The binder covers a surface of the ThiamineS protein from Pseudomonadota made up of a short helix near the N terminus, the exposed face of neighbouring strands, and the C-terminal tail. The binder is a 119-residue nanobody, numbered sequentially and not by an antibody scheme. All structures and effects on binding described here are computed, and none has been measured in the laboratory.

Target sequence: MPRLTIAPNLRRHVDCPPLQLDGGTVGEVLRAAWQHSPRLQGYVLDEQGAVRQHVMVFVNGQRIHDRLGLSDAVAPADEVQIFQALTGG

Starting nanobody: QVQLVESGGGLVQAGGSLRLSCAASGIVESIFNEGWYRQAPGKERELVAGIIIIFGYAYYADSVKGRFTISRDNAKNTVYLQMNSLKPEDTAVYYCAADTWDDDDTHYWGQGTQVTVSS

Predicted starting complex, target first:
């Protein structure tokens, strides 16, 4: 099962421990994550369902390409990690 | 706690290059995201470049993509900004910034280094 972790600055807003979740795409893994931590969705996705401009999603250290459709593939041994970029001062 | 010290600023002609350095000290193992902001006179502070330390993943403002390169020497806890093809609009005070595990509300900031690009 893919493993999901989120960066510390997101965890101060959302209680989301490291999770093992079902899914073959980024979108499937994230939808499983919303069921566990519903408040996380708003910090990661905008109202169009795309990854927010200041949020980065990685699969095994490689940033995903499809920020709207979330179609990037996730293998069972993969790690999905969510970080926030530096933003306004 | 972390302290950041910038260096490498100065006066340069348009088309020239400068390399900025930001040395970190203190509890440097707590830093996970590091980068550079700039503030021109009369403007808001803006992100220039950053790096996610665990992956070495660099990201840039659109205005500097292809001209600036951020890198990090993990052994020295020092981040660099190589600024090439400089333009007068790059004139600003450049600040090093870091996010850490133990500060919820603010970045750590350096004191800034002036970069002036003459036409």

In the starting model, the nanobody's CDR2 lies across target strand residues M56, F58 and F83, while CDR1 and CDR3 reach the helix around P8. Framework residues Y37 and L47 meet the target's tail at L86. Each trial modifies the working design, the best so far, and is compared with it. Substitutions are carried forward only when predicted affinity increases.

Trial 1 changes G to N at position 35 in CDR1, where the glycine only grazes target L86. The variant is predicted to bind more weakly. It has no reliable modelled pose, but a side chain here may crowd the space that L86 occupies.

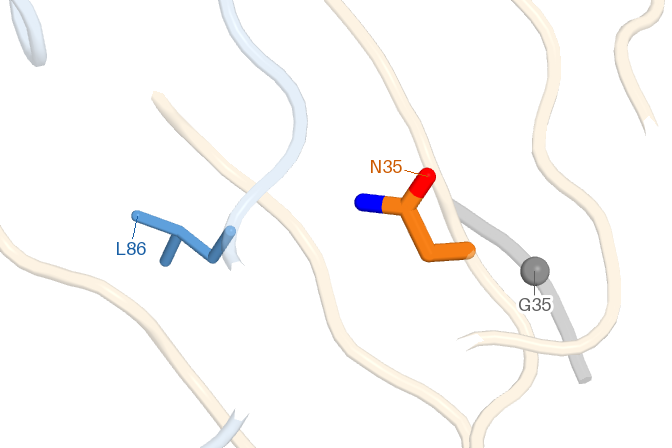
G to N at position 35 beside target L86, with the old residue gray, the new one orange and the target blue. Throughout, dashed lines are the polar contacts of just the one model drawn; the text counts only contacts that most of the models share.

Trial 2 combines I to Y at position 52 in CDR2 with A to W at position 97 in CDR3. I52 rests against target M56 and F83, and A97 is just within reach of L86. Predicted affinity decreases sharply. The complex cannot be modelled with confidence; either aromatic ring could be too large for its site.

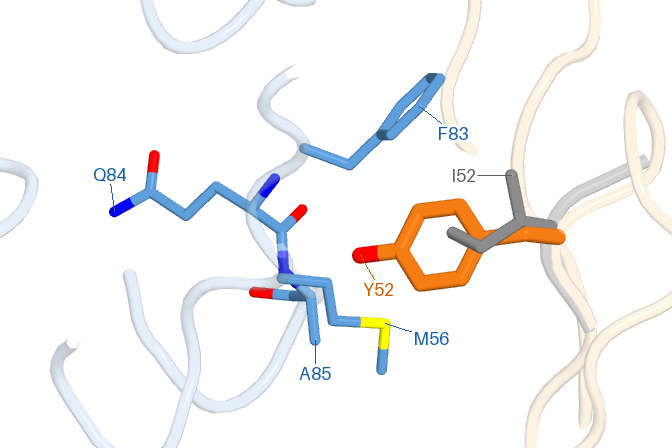
I to Y at position 52, with target M56, F83, Q84 and A85.

Trial 3 changes Y to R at position 59 in CDR2. The tyrosine lies against target M56 and A85 and hydrogen-bonds to the backbone of L86. This is expected to hurt binding greatly. No dependable pose emerges, and a flexible, charged chain is probably a poor replacement for a ring on these nonpolar residues.

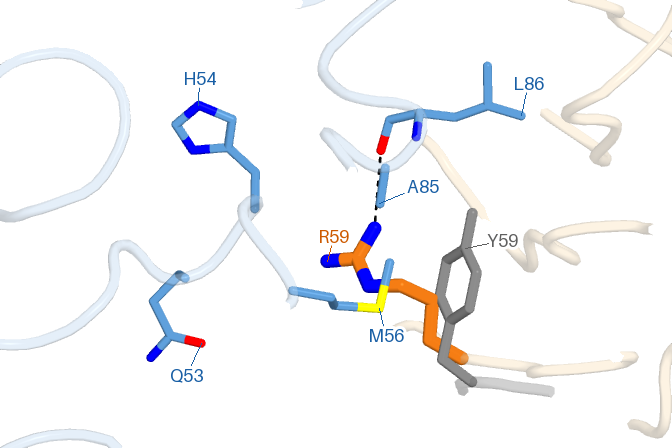
Y to R at position 59, with target residues including M56, A85 and L86.

Trial 4 makes two CDR2 substitutions, I to E at position 52 and F to M at position 55. I52 contacts target M56 and F83, while F55 covers F58, G61, Q81 and F83. The pair is predicted to bind far more weakly. Its placement is uncertain, and either burying a carboxylate or removing an aromatic ring could be responsible.

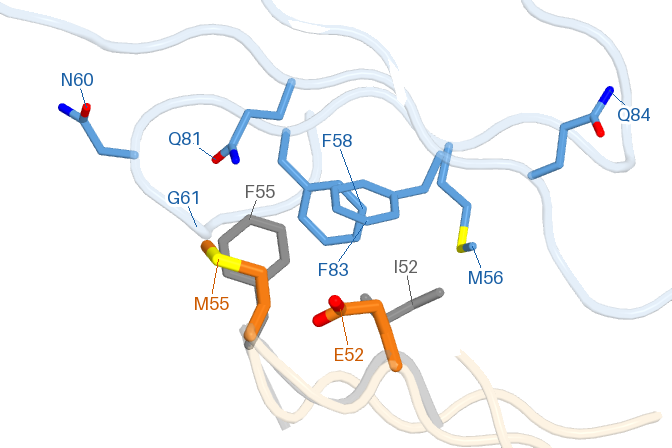
I to E at position 52 and F to M at position 55, overlaid on the earlier pose near target M56, F58 and F83.

Trial 5 changes I to A at position 52 alone, shortening the side chain that meets target M56 and F83. This is expected to reduce affinity. The model settles on no clear binding mode. Together with the tyrosine and glutamate variants, the result suggests that the site suits a medium-sized hydrophobic residue.

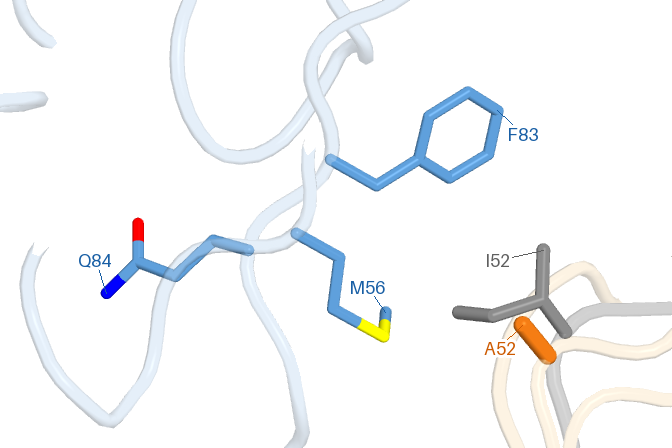
I to A at position 52, with target M56, F83 and Q84.

Trial 6 pairs Y to N at position 57 in CDR2 with D to L at position 99 in CDR3. Y57 sits against target M56, F58 and R63 and hydrogen-bonds to that arginine, while D99 brushes N9 and L86. Predicted affinity decreases steeply. No trustworthy pose results. Asparagine likely covers less of the strands than tyrosine, but the leucine may also contribute.

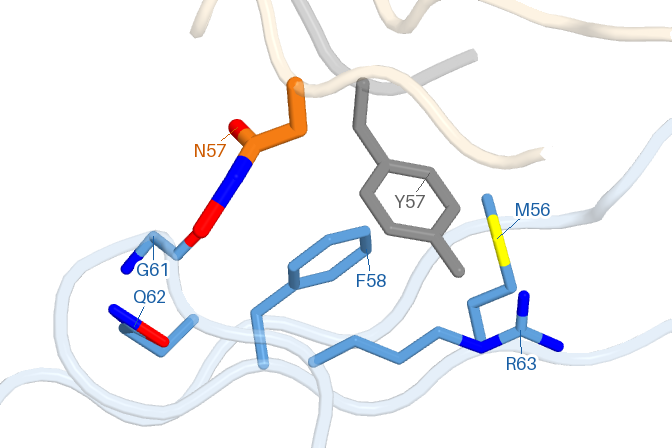
Y to N at position 57, with target residues including M56, F58 and R63.

Trial 7 changes Y to W at position 59, replacing the ring that contacts target M56, A85 and the L86 backbone. The variant is predicted to bind more weakly. Tryptophan leans on L86 but loses the hydrogen bond and the contacts with M56 and A85, so an aromatic ring alone appears insufficient.

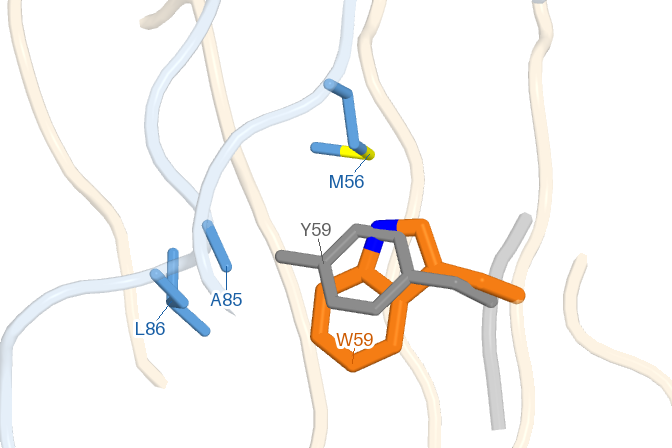
Y to W at position 59, with target M56, A85 and L86.

Trial 8 makes two CDR3 substitutions, T to V at position 100 and D to E at position 104. T100 has no lasting contact with the target, whereas D104 touches target R12 and hydrogen-bonds to it through its own backbone. The pair is expected to enhance affinity and enters the working design.

Neither new residue makes steady contact with the target. Elsewhere, nanobody A97 now presses against L86, D99 bonds to the T87 backbone, and Y37 exchanges its bond to the T87 backbone for one to that of G88. The loop may have shifted to seat the target's tail better, though neither substitution can be credited separately.

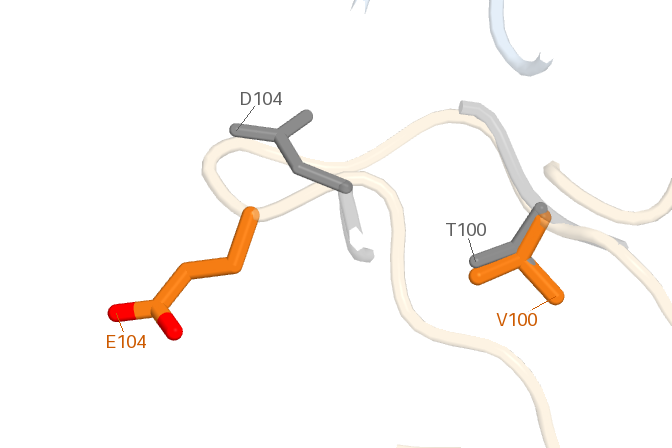
T to V at position 100 and D to E at position 104, with the previous binder overlaid on the new pose and no target residue close enough to draw.

Trial 9 changes D to H at position 99. In the working design, this aspartate hydrogen-bonds to target N9 and to both the side chain and backbone of T87. Predicted affinity decreases. Histidine touches L86 but keeps none of these bonds. Nanobody Y37 also trades its backbone partners L86 and G88 for T87, and A97 leaves L86. The compact carboxylate probably helps hold the tail in position.

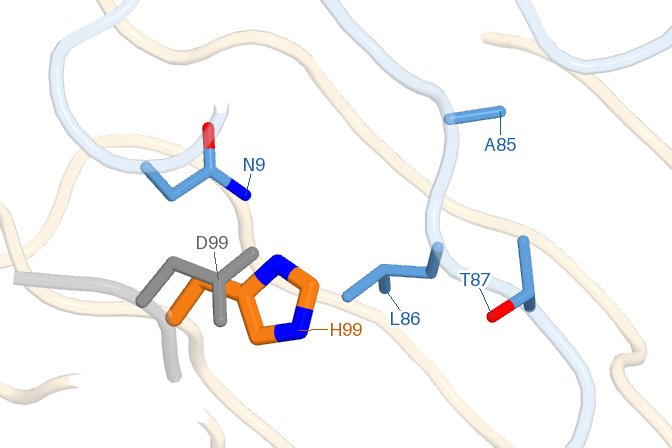
D to H at position 99, with target N9, A85, L86 and T87.

Trial 10 changes Y to K at position 59, where the tyrosine bridges target M56, A85 and L86. The substitution is expected to reduce affinity substantially. The pose is poorly defined, and lysine, like arginine, presumably offers charge where a flat surface fits better.

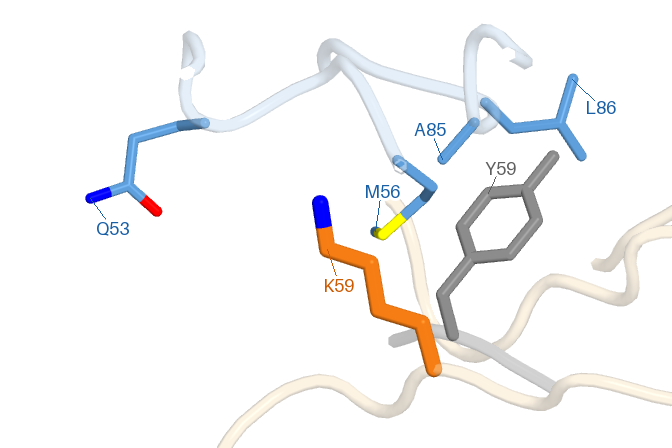
Y to K at position 59, with target Q53, M56, A85 and L86.

Trial 11 combines Y to F at position 59 with A to H at position 97. Y59 hydrogen-bonds to the backbone of target L86, and A97 nestles against the same leucine. The variant is predicted to bind much more weakly. With no reliable structure, the cause could be the missing hydroxyl, crowding by histidine, or both.

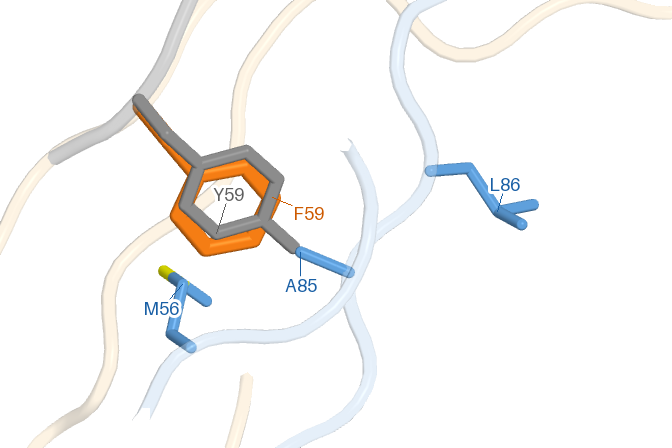
Y to F at position 59, with target M56, A85 and L86.

Trial 12 changes Y to N at position 59, putting a small amide in place of the ring beside target M56, A85 and L86. Predicted affinity decreases markedly, and no convincing pose is found. Asparagine can donate a hydrogen bond but is probably too short. All the variants here are consistent with a need for tyrosine's particular shape and hydroxyl.

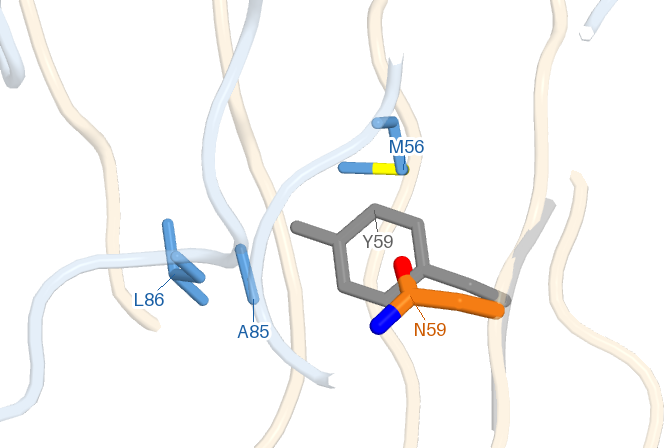
Y to N at position 59, overlaid on the earlier pose with target M56, A85 and L86.

Trial 13 pairs N to Y at position 33 in CDR1 with D to L at position 99. N33 bonds to the backbone of target Q84 and touches L86, while D99 bonds to N9 and T87. The combination is expected to hurt binding severely. The docking is uncertain. Leucine cannot form the aspartate's side-chain hydrogen bonds and tyrosine may crowd the tail, but their effects are not separated.

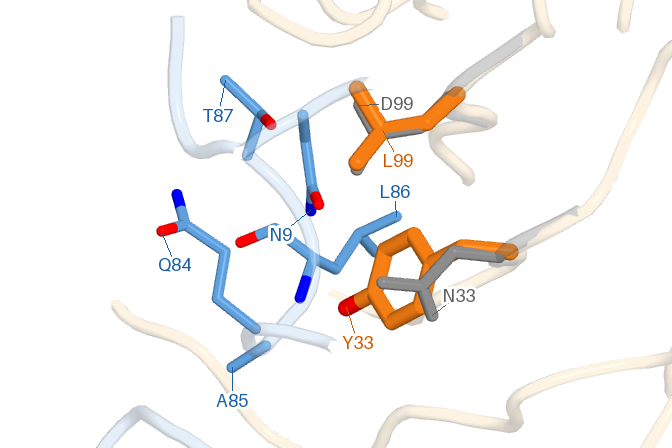
N to Y at position 33 and D to L at position 99, overlaid on the earlier pose near target N9, Q84, L86 and T87.

Trial 14 changes H to R at position 107 in CDR3. The histidine lies against target T87 and bonds to its backbone. This is expected to reduce affinity. Arginine keeps the bond but not the packing. Nanobody Y37 and R45 gain contact with target G89, yet Y37 again swaps its L86 and G88 bonds for T87, and A97 loses L86. The longer side chain seems to shift the tail into a less favorable position.

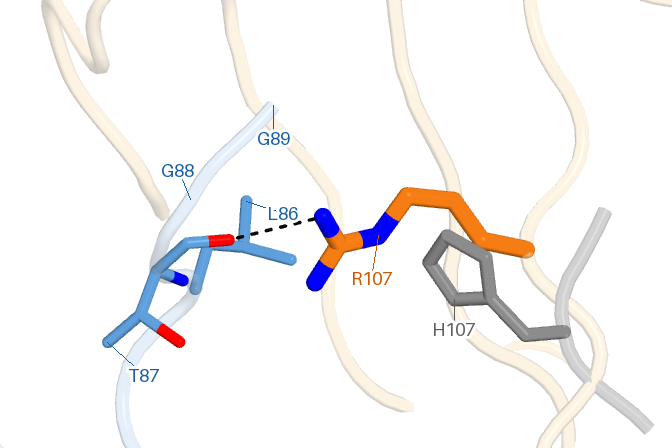
H to R at position 107, with target L86, T87, G88 and G89.

Trial 15 changes F to Y at position 32 in CDR1, where the ring contacts target A7, P8, N9 and F83. The variant is predicted to bind more tightly and becomes the working design. Tyrosine stays against A7, P8 and F83 and adds hydrogen bonds to the side chain and backbone of N9. Nanobody W101 also gains contact with A7 and F83, and D105 with P8. The hydroxyl likely satisfies a polar rim while the ring preserves the hydrophobic fit.

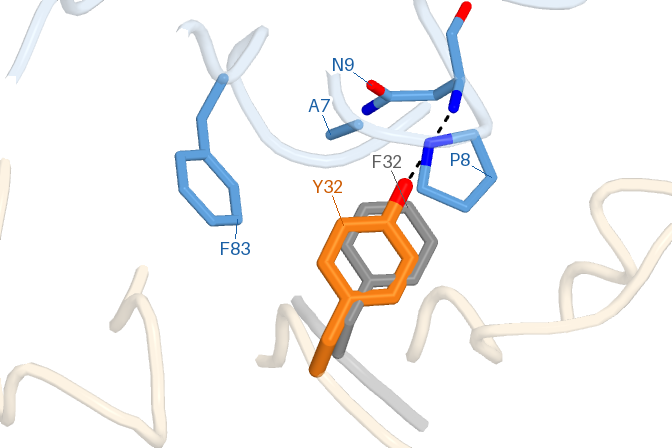
F to Y at position 32, with target A7, P8, N9 and F83.

Trial 16 changes I to Q at position 54 in CDR2, where the isoleucine rests on target F83. Predicted affinity increases, and the glutamine is carried forward. It only skims Q81 and F83, so the contacts do not explain the gain. A polar residue may simply suit this edge of the interface.

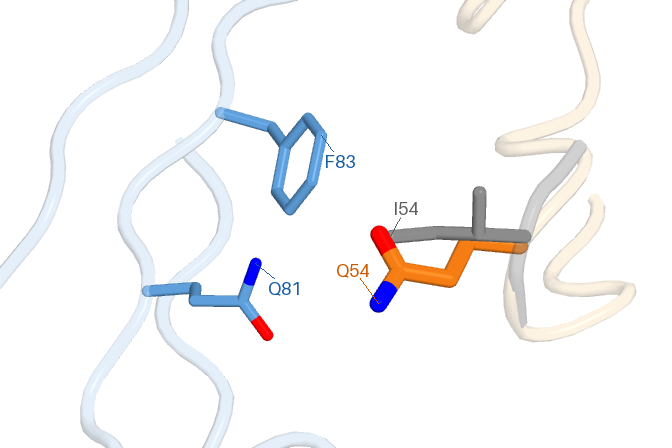
I to Q at position 54, with target Q81 and F83.

Trial 17 changes I to V at position 53, a CDR2 residue with no persistent target contact. The substitution is expected to hurt binding. Valine also stays clear of the target, but nanobody D99 loses its bond to N9 while H107 gains contact with G89. Any effect is probably indirect, perhaps through the nanobody's internal packing.

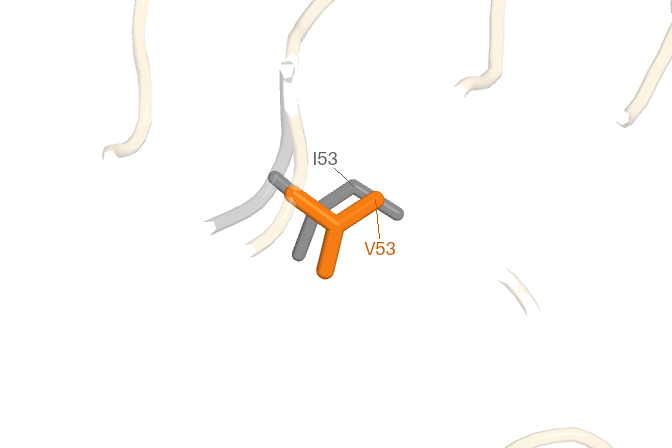
I to V at position 53, with no target residue near enough to be shown.

The best design overall is that of trial 16, carrying F to Y at position 32, I to Q at position 54, T to V at position 100 and D to E at position 104. It is predicted to bind far more tightly than the starting nanobody, and its interface is modelled with confidence.

Final nanobody: QVQLVESGGGLVQAGGSLRLSCAASGIVESIYNEGWYRQAPGKERELVAGIIIQFGYAYYADSVKGRFTISRDNAKNTVYLQMNSLKPEDTAVYYCAADVWDDEDTHYWGQGTQVTVSS

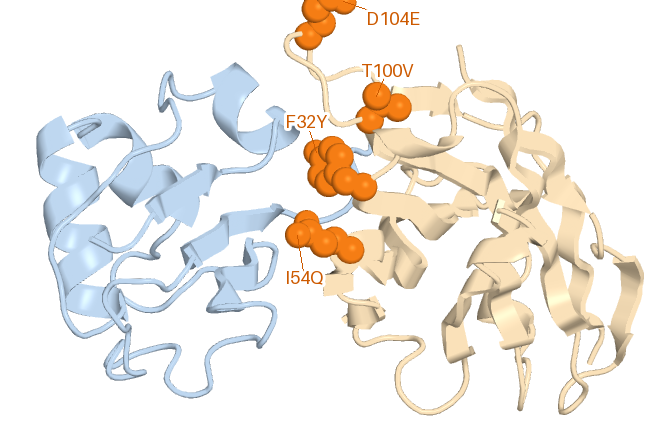
The final complex, with the target pale blue, the binder pale orange and side chains that differ from the start as orange spheres.

The predictions favor a binder that covers the target's hydrophobic strand face and holds its tail with hydrogen bonds. Over target M56, F58 and F83, that means a medium aliphatic residue at binder position 52 and aromatic rings at 55 and 57, although those rings were replaced only in paired substitutions. Tyrosine is strongly favored at 59, linking M56 and A85 to the L86 backbone. Around target L86 to G88, the preferred arrangement uses binder N33, Y37, L47, D99 and H107, with small residues at 35 and 97 leaving room.

At the helix, the models favor tyrosine at binder position 32, supported by W101 against target P8 and a salt bridge from D105 to target R12. Glutamine suits peripheral position 54, and V100 with E104 is favored as a pair. The predictions argue against charged or short side chains at 52 and 59, added bulk beside L86, loss of the carboxylate at 99, and trimming I53, even though it makes no steady contact with the target.